# Side-chain swaps in a minibinder against an archaeal nucleotidyltransferase

The target was a nucleotidyltransferase from Archaea.

Target sequence: MDLPQILSTIQKLDKKKKIKFIVLFGSCVTGNTHPLSDIDMAIYYDAKRNDCFDFQLHVLGSLPENVDVKIFQHLPTLLQNEVIQGTILYSKDSAFTTEQFIKVIKSYQSFSRPFNLYLDTAKGDVVGT

Starting binder sequence: MFDLLAEIMQEAKDAKSMKSILEKNADKVDPEFFRFLEKAKKHVENTKLSEDDKRIVKAFMKLIRFFAISMKNQ

All structures and effects on binding were computed, and none was measured.

## 1. I56T + F66Q

For the I56T + F66Q variant, the predicted strength of binding shrank sharply. In the parent, here the starting design, both residues lay on binder helix 4: I56 rested against target Y108, P114 and F115, and F66 against target I88, S91, S94 and T97. The variant could not be placed reliably on the target. Both swaps made a hydrophobic side chain polar, and this step could not separate their effects.

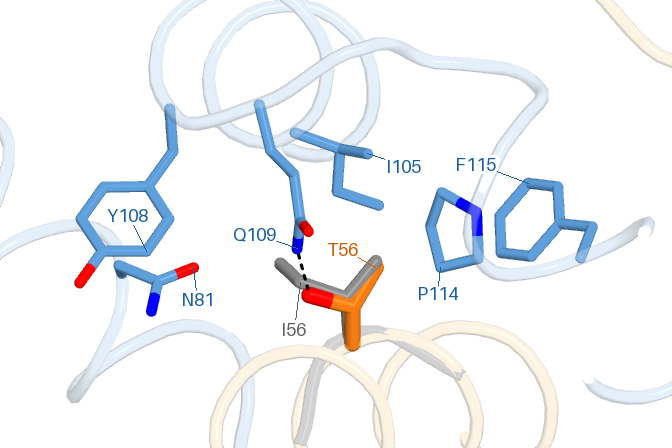
I56T near target Y108, P114 and F115, with the old side chain in gray, the new one in orange and target residues in blue. The close-ups each come from a single predicted structure, whose polar contacts are dashed; some don't hold up in repeat predictions, and the text doesn't count them.

## 2. Q10M

Relative to the parent, Q10M left predicted binding essentially unchanged. On binder helix 1, glutamine had leaned on target L119; methionine kept that contact and also reached target N116. The greater hydrophobicity brought no evident benefit, and the swap was not retained.

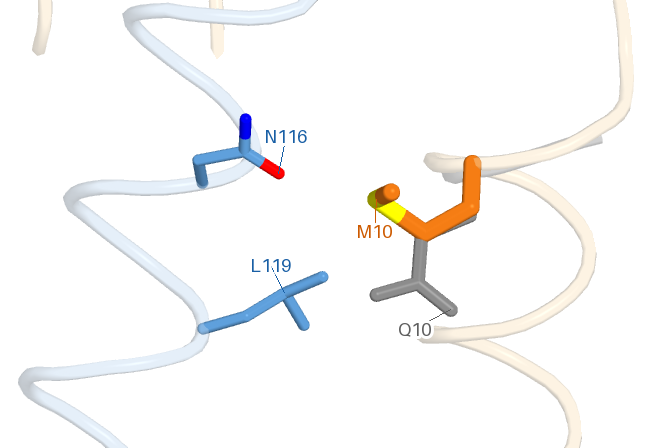
Q10M beside target N116 and L119.

## 3. M18Q

The binder carrying M18Q fell far short of the parent in predicted binding. M18, on binder helix 2, had only grazed target T98 and I102, yet the glutamine variant had no dependable binding pose. Such slight contacts did not explain the loss, although methionine may have supported the binder's own hydrophobic core.

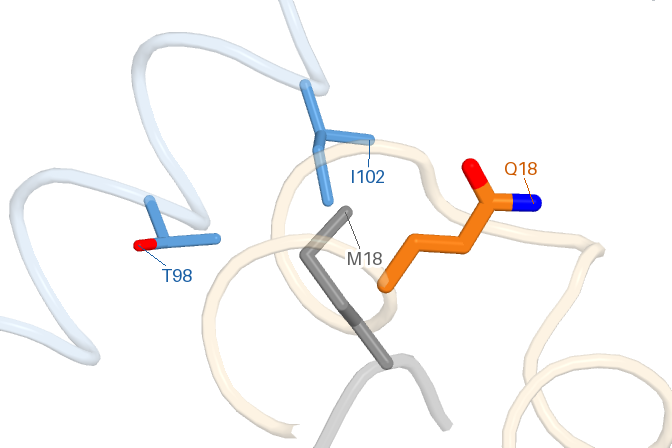
M18Q laid onto the parent's pose, near target T98 and I102.

## 4. F66V + F67M

The F66V + F67M mutant looked like a large setback in the predictions. These neighbouring phenylalanines on binder helix 4 had covered adjoining target surfaces, F66 at I88, S91, S94 and T97, and F67 at S94, A95 and T98. With both rings gone, no convincing complex emerged. Valine is much shorter than phenylalanine and may have left its site underfilled, but neither swap was isolated.

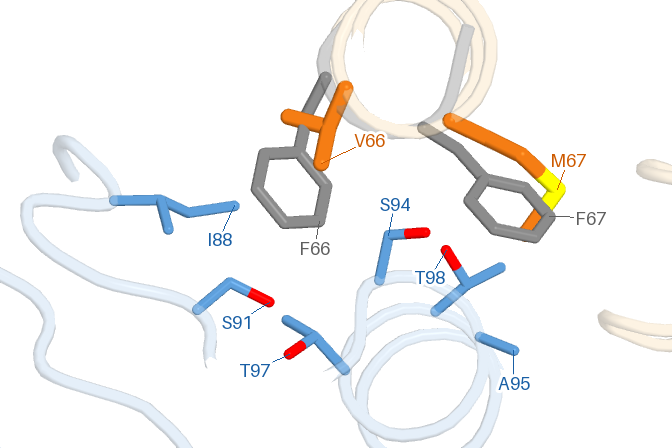
F66V + F67M with target I88, S91, S94, A95, T97 and T98.

## 5. K62R + F66L

Predicted affinity for the K62R + F66L variant dropped steeply. K62, on binder helix 4, had hydrogen-bonded to the backbone of target Q85 and G86, a turn away from the F66 contact around target I88. The variant's placement was uncertain. Arginine preserves charge and leucine preserves hydrophobicity, so a change of shape at either position may have been responsible.

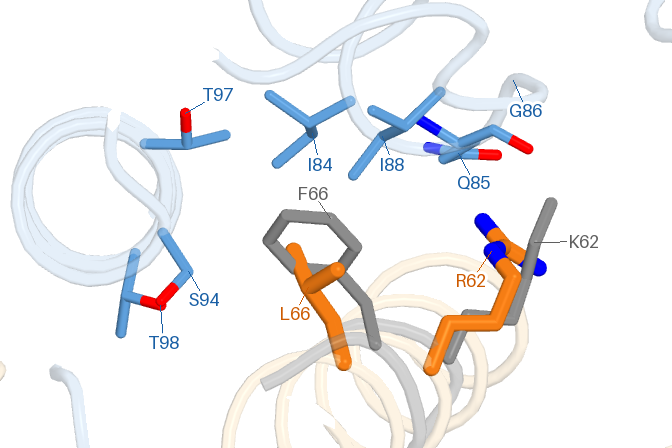
K62R + F66L near target Q85, G86, I88, S94 and T97.

## 6. Q10K

With Q10K, the computed strength of binding held roughly steady. Lysine lay against target L119 as glutamine had, suggesting that the aliphatic stem of the side chain sufficed there. Elsewhere, the salt bridge between binder R55 and target E82 disappeared without apparent cost. The starting design remained the parent.

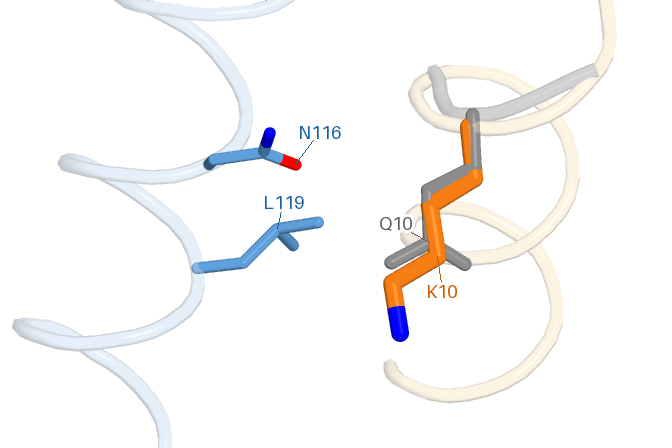
Q10K beside target N116 and L119.

## 7. I56T

Compared with the parent, I56T alone improved predicted binding greatly. Threonine kept the contacts with target P114 and F115 but no longer touched target Y108, and binder D53 lost its hydrogen bond to that tyrosine. These losses did not in themselves explain the gain; a smaller, partly polar side chain perhaps let helix 4 settle more comfortably. The result also pointed to F66Q as the likely liability in step 1. I56T was carried forward.

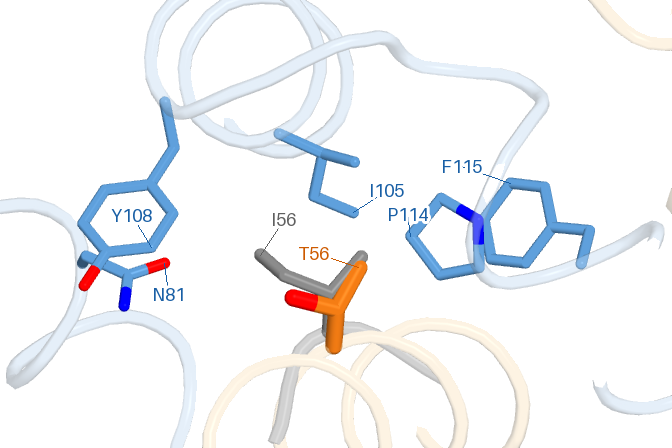
I56T with target N81, I105, Y108, P114 and F115.

## 8. A15L

The binder carrying A15L was predicted to underperform the parent. On binder helix 2, alanine had nestled against target A95, T98 and E99, with its backbone hydrogen-bonded to E99. Leucine touched the same residues but lost the hydrogen bond, possibly because its bulk held the backbone away. Alanine was kept.

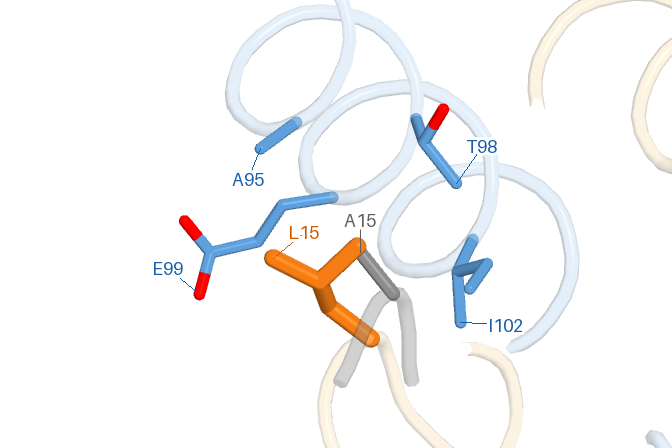
A15L with target A95, T98, E99 and I102.

## 9. A59V

The A59V mutant looked like an improvement in modelled binding. In the parent, this alanine on binder helix 4 had scarcely reached target I84 and Q85, whereas valine sat firmly against both. Binder K62 also gained a hydrogen bond to the backbone of target I84, and binder D53 one to target Q109. The added methyl groups probably filled a small gap, and A59V joined I56T in the parent.

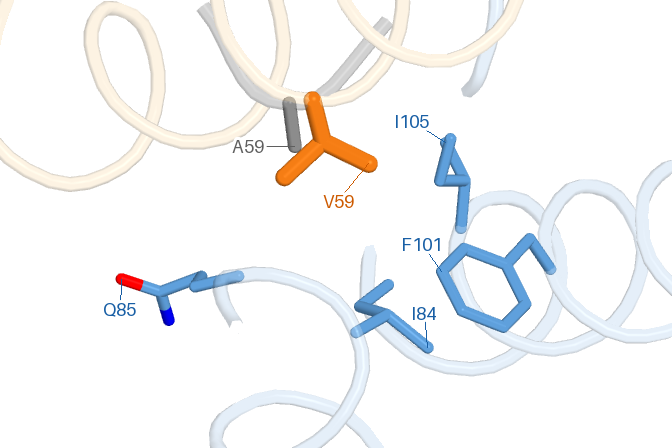
A59V with target I84, Q85, F101 and I105.

## 10. D14A + L63Y

Predicted affinity for the D14A + L63Y variant fell a long way. D14, in a binder loop, had only brushed target E99 and I102, while L63 on helix 4 had pressed against target F101. No trustworthy pose was obtained. Tyrosine may have crowded the site, or the loop may have needed aspartate, which often caps the start of a helix.

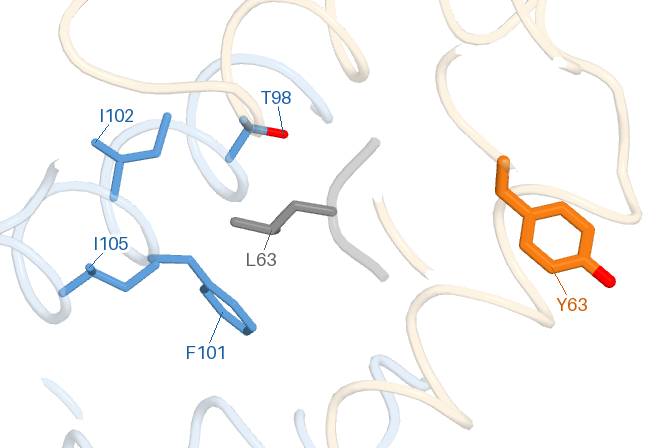
L63Y laid onto the parent's pose, near target T98, F101, I102 and I105.

## 11. D14L + L49A

For the D14L + L49A variant, the expected strength of binding declined severely. Besides replacing the aspartate at the margin of target E99 and I102, it truncated a binder loop leucine that had rested on target L117 and Y118. The complex could not be modelled with confidence. Lost hydrophobic contact was a plausible cause, but D14 had changed here as in step 10, so its role remained open.

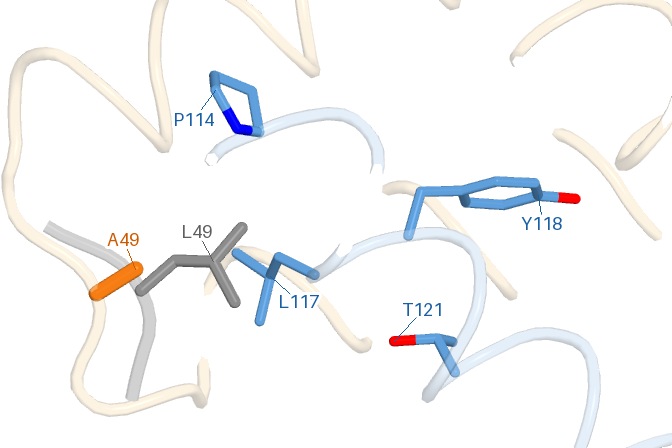
L49A with target P114, L117, Y118 and T121.

## 12. V59A + F66I

Relative to the parent, V59A + F66I caused predicted binding to deteriorate greatly. The pair undid the valine fitted against target I84 and Q85 and removed the ring beside target I88, S91, S94 and T97, leaving no reliable pose. Because earlier designs had docked with alanine at binder position 59, F66I was the stronger suspect. A branched aliphatic side chain may not substitute for a broad, flat ring.

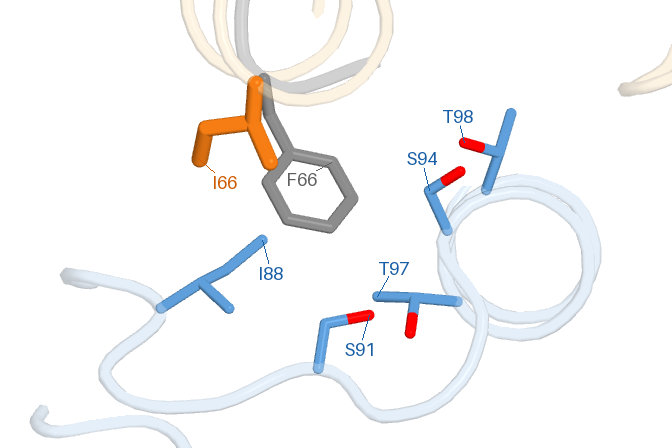
F66I with target I88, S91, S94, T97 and T98.

## 13. L5I + A15G

The binder carrying L5I + A15G performed far below the parent in predicted binding. L5, on binder helix 1, had made only glancing contact with target Y118; A15 had sat against target A95, T98 and E99. The variant's position on the target was unresolved. Glycine removes the contacting methyl group and can loosen a helix, though isoleucine could also have disturbed the binder's internal packing.

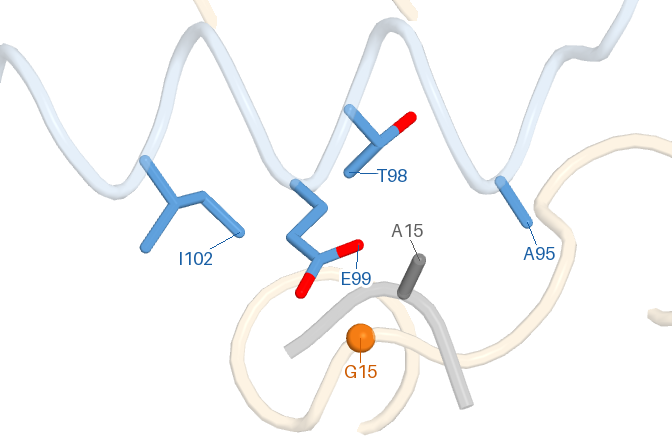
A15G with target A95, T98, E99 and I102.

## 14. A6E + F67M

The A6E + F67M mutant appeared to be an advance in predicted binding. On binder helix 1, glutamate retained alanine's contact with target L119 and added a salt bridge to target K123. Methionine occupied the same surface as F67, at target S94, A95 and T98. The new charge pair offered a plausible explanation, but credit could not be assigned to either swap alone. Methionine's acceptance here did implicate F66V in step 4. Both swaps entered the parent.

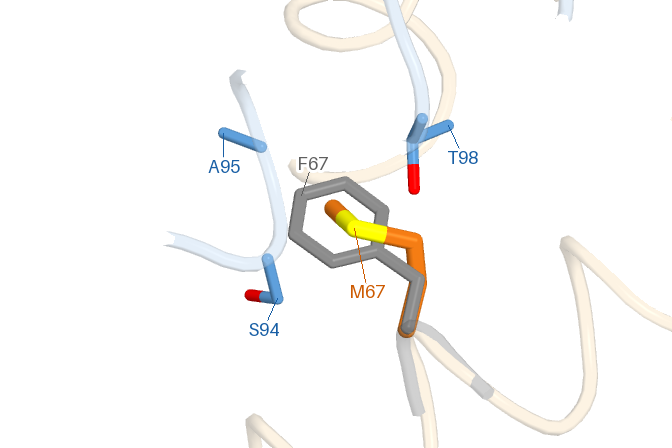
F67M with target S94, A95 and T98.

## 15. D3E + K19E

Predicted affinity for the D3E + K19E variant stayed about the same. Neither position, on binder helices 1 and 2 respectively, made lasting contact with the target before or after. This probably explained why even a charge reversal was tolerated. The pair was not adopted.

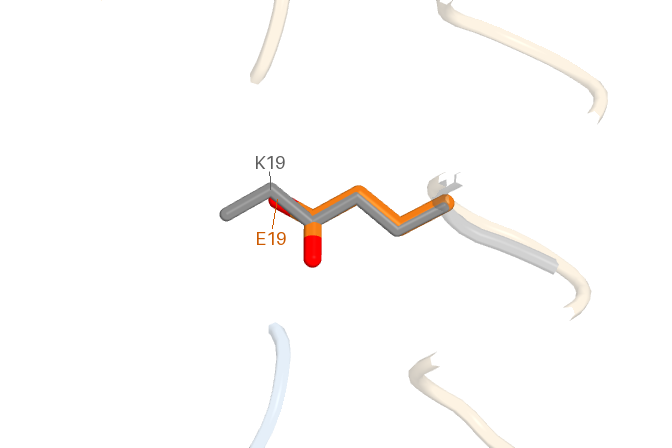
K19E, with no target residue close enough to be drawn.

## 16. Q10L + K48N

With Q10L + K48N, the modelled strength of binding was about that of the parent. Leucine lay on target L119, like every residue tried at binder position 10, while binder loop position 48 made no sustained target contact as lysine or asparagine. The parent was retained.

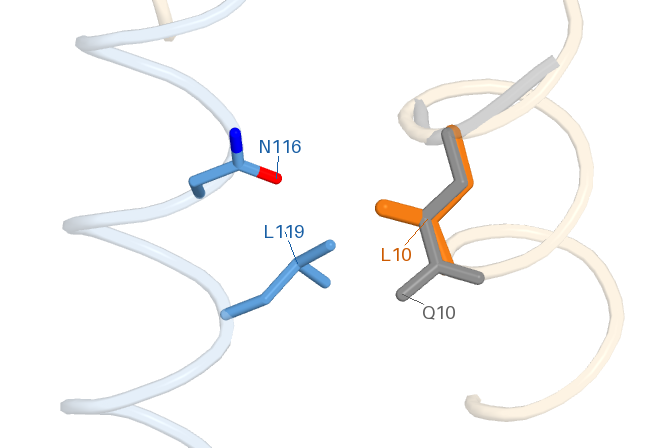
Q10L beside target N116 and L119.

## 17. V44A

Against the parent, V44A made little difference to predicted binding. Alanine on binder helix 3 still touched target Y118, as valine had, and binder H43 now lay against that ring too. The neighbour may have compensated for the lost bulk. The swap was not carried forward.

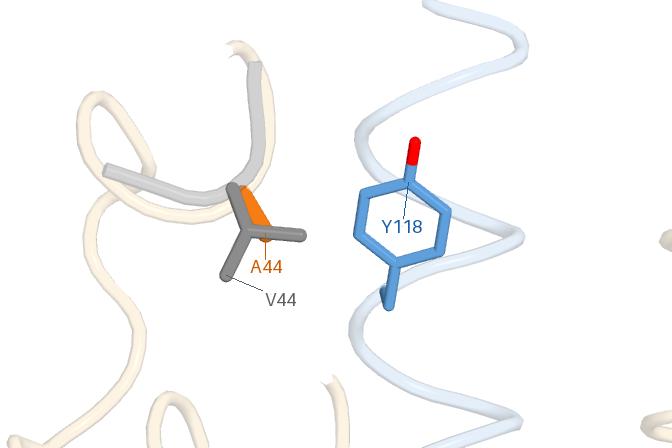
V44A beside target Y118.

## The best design and the target's preferences

The best design came from step 14 and carried A6E + I56T + A59V + F67M. It had a confidently modelled interface and was predicted to bind far better than the starting design.

Final binder sequence: MFDLLEEIMQEAKDAKSMKSILEKNADKVDPEFFRFLEKAKKHVENTKLSEDDKRTVKVFMKLIRFMAISMKNQ

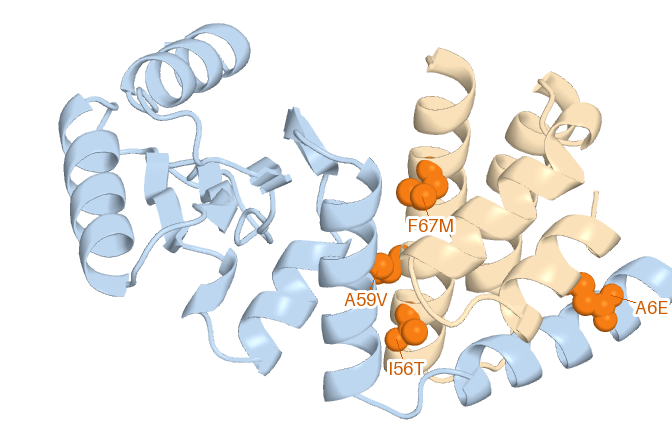
The whole final complex, with the target in pale blue, the binder in pale orange and side chains that differ from the start as orange spheres.

The predictions favored a largely hydrophobic interface centred on binder helix 4. Threonine at position 56 gave the largest gain; in the final model it lay against target I105, P114 and F115 and hydrogen-bonded to target Q109. Valine suited position 59, opposite target I84 and Q85. The best design kept K62 for bonding to the target backbone, L63 against target F101, and F66 beside target I88. Every variant lacking F66 fared far worse, although each carried a second swap. Position 67 accepted methionine as well as phenylalanine.

Beyond that helix, the models favored alanine at binder position 15, close to target E99, and methionine over glutamine at 18. Glutamate at 6, facing target K123, was favored in combination with M67. Binder F2, M9, L49, V57, F60 and M61 covered the target surface around F115, Y118 and L119, although none was varied alone. Positions 3, 10, 19, 44 and 48 tolerated the replacements tried, without gain.

The predictions argued most directly against bulk at binder position 15, glutamine at 18 and loss of the ring at 66. On the weaker evidence of paired swaps, they also counselled against replacing D14, shortening L49, enlarging L63, or introducing I5, G15 or R62.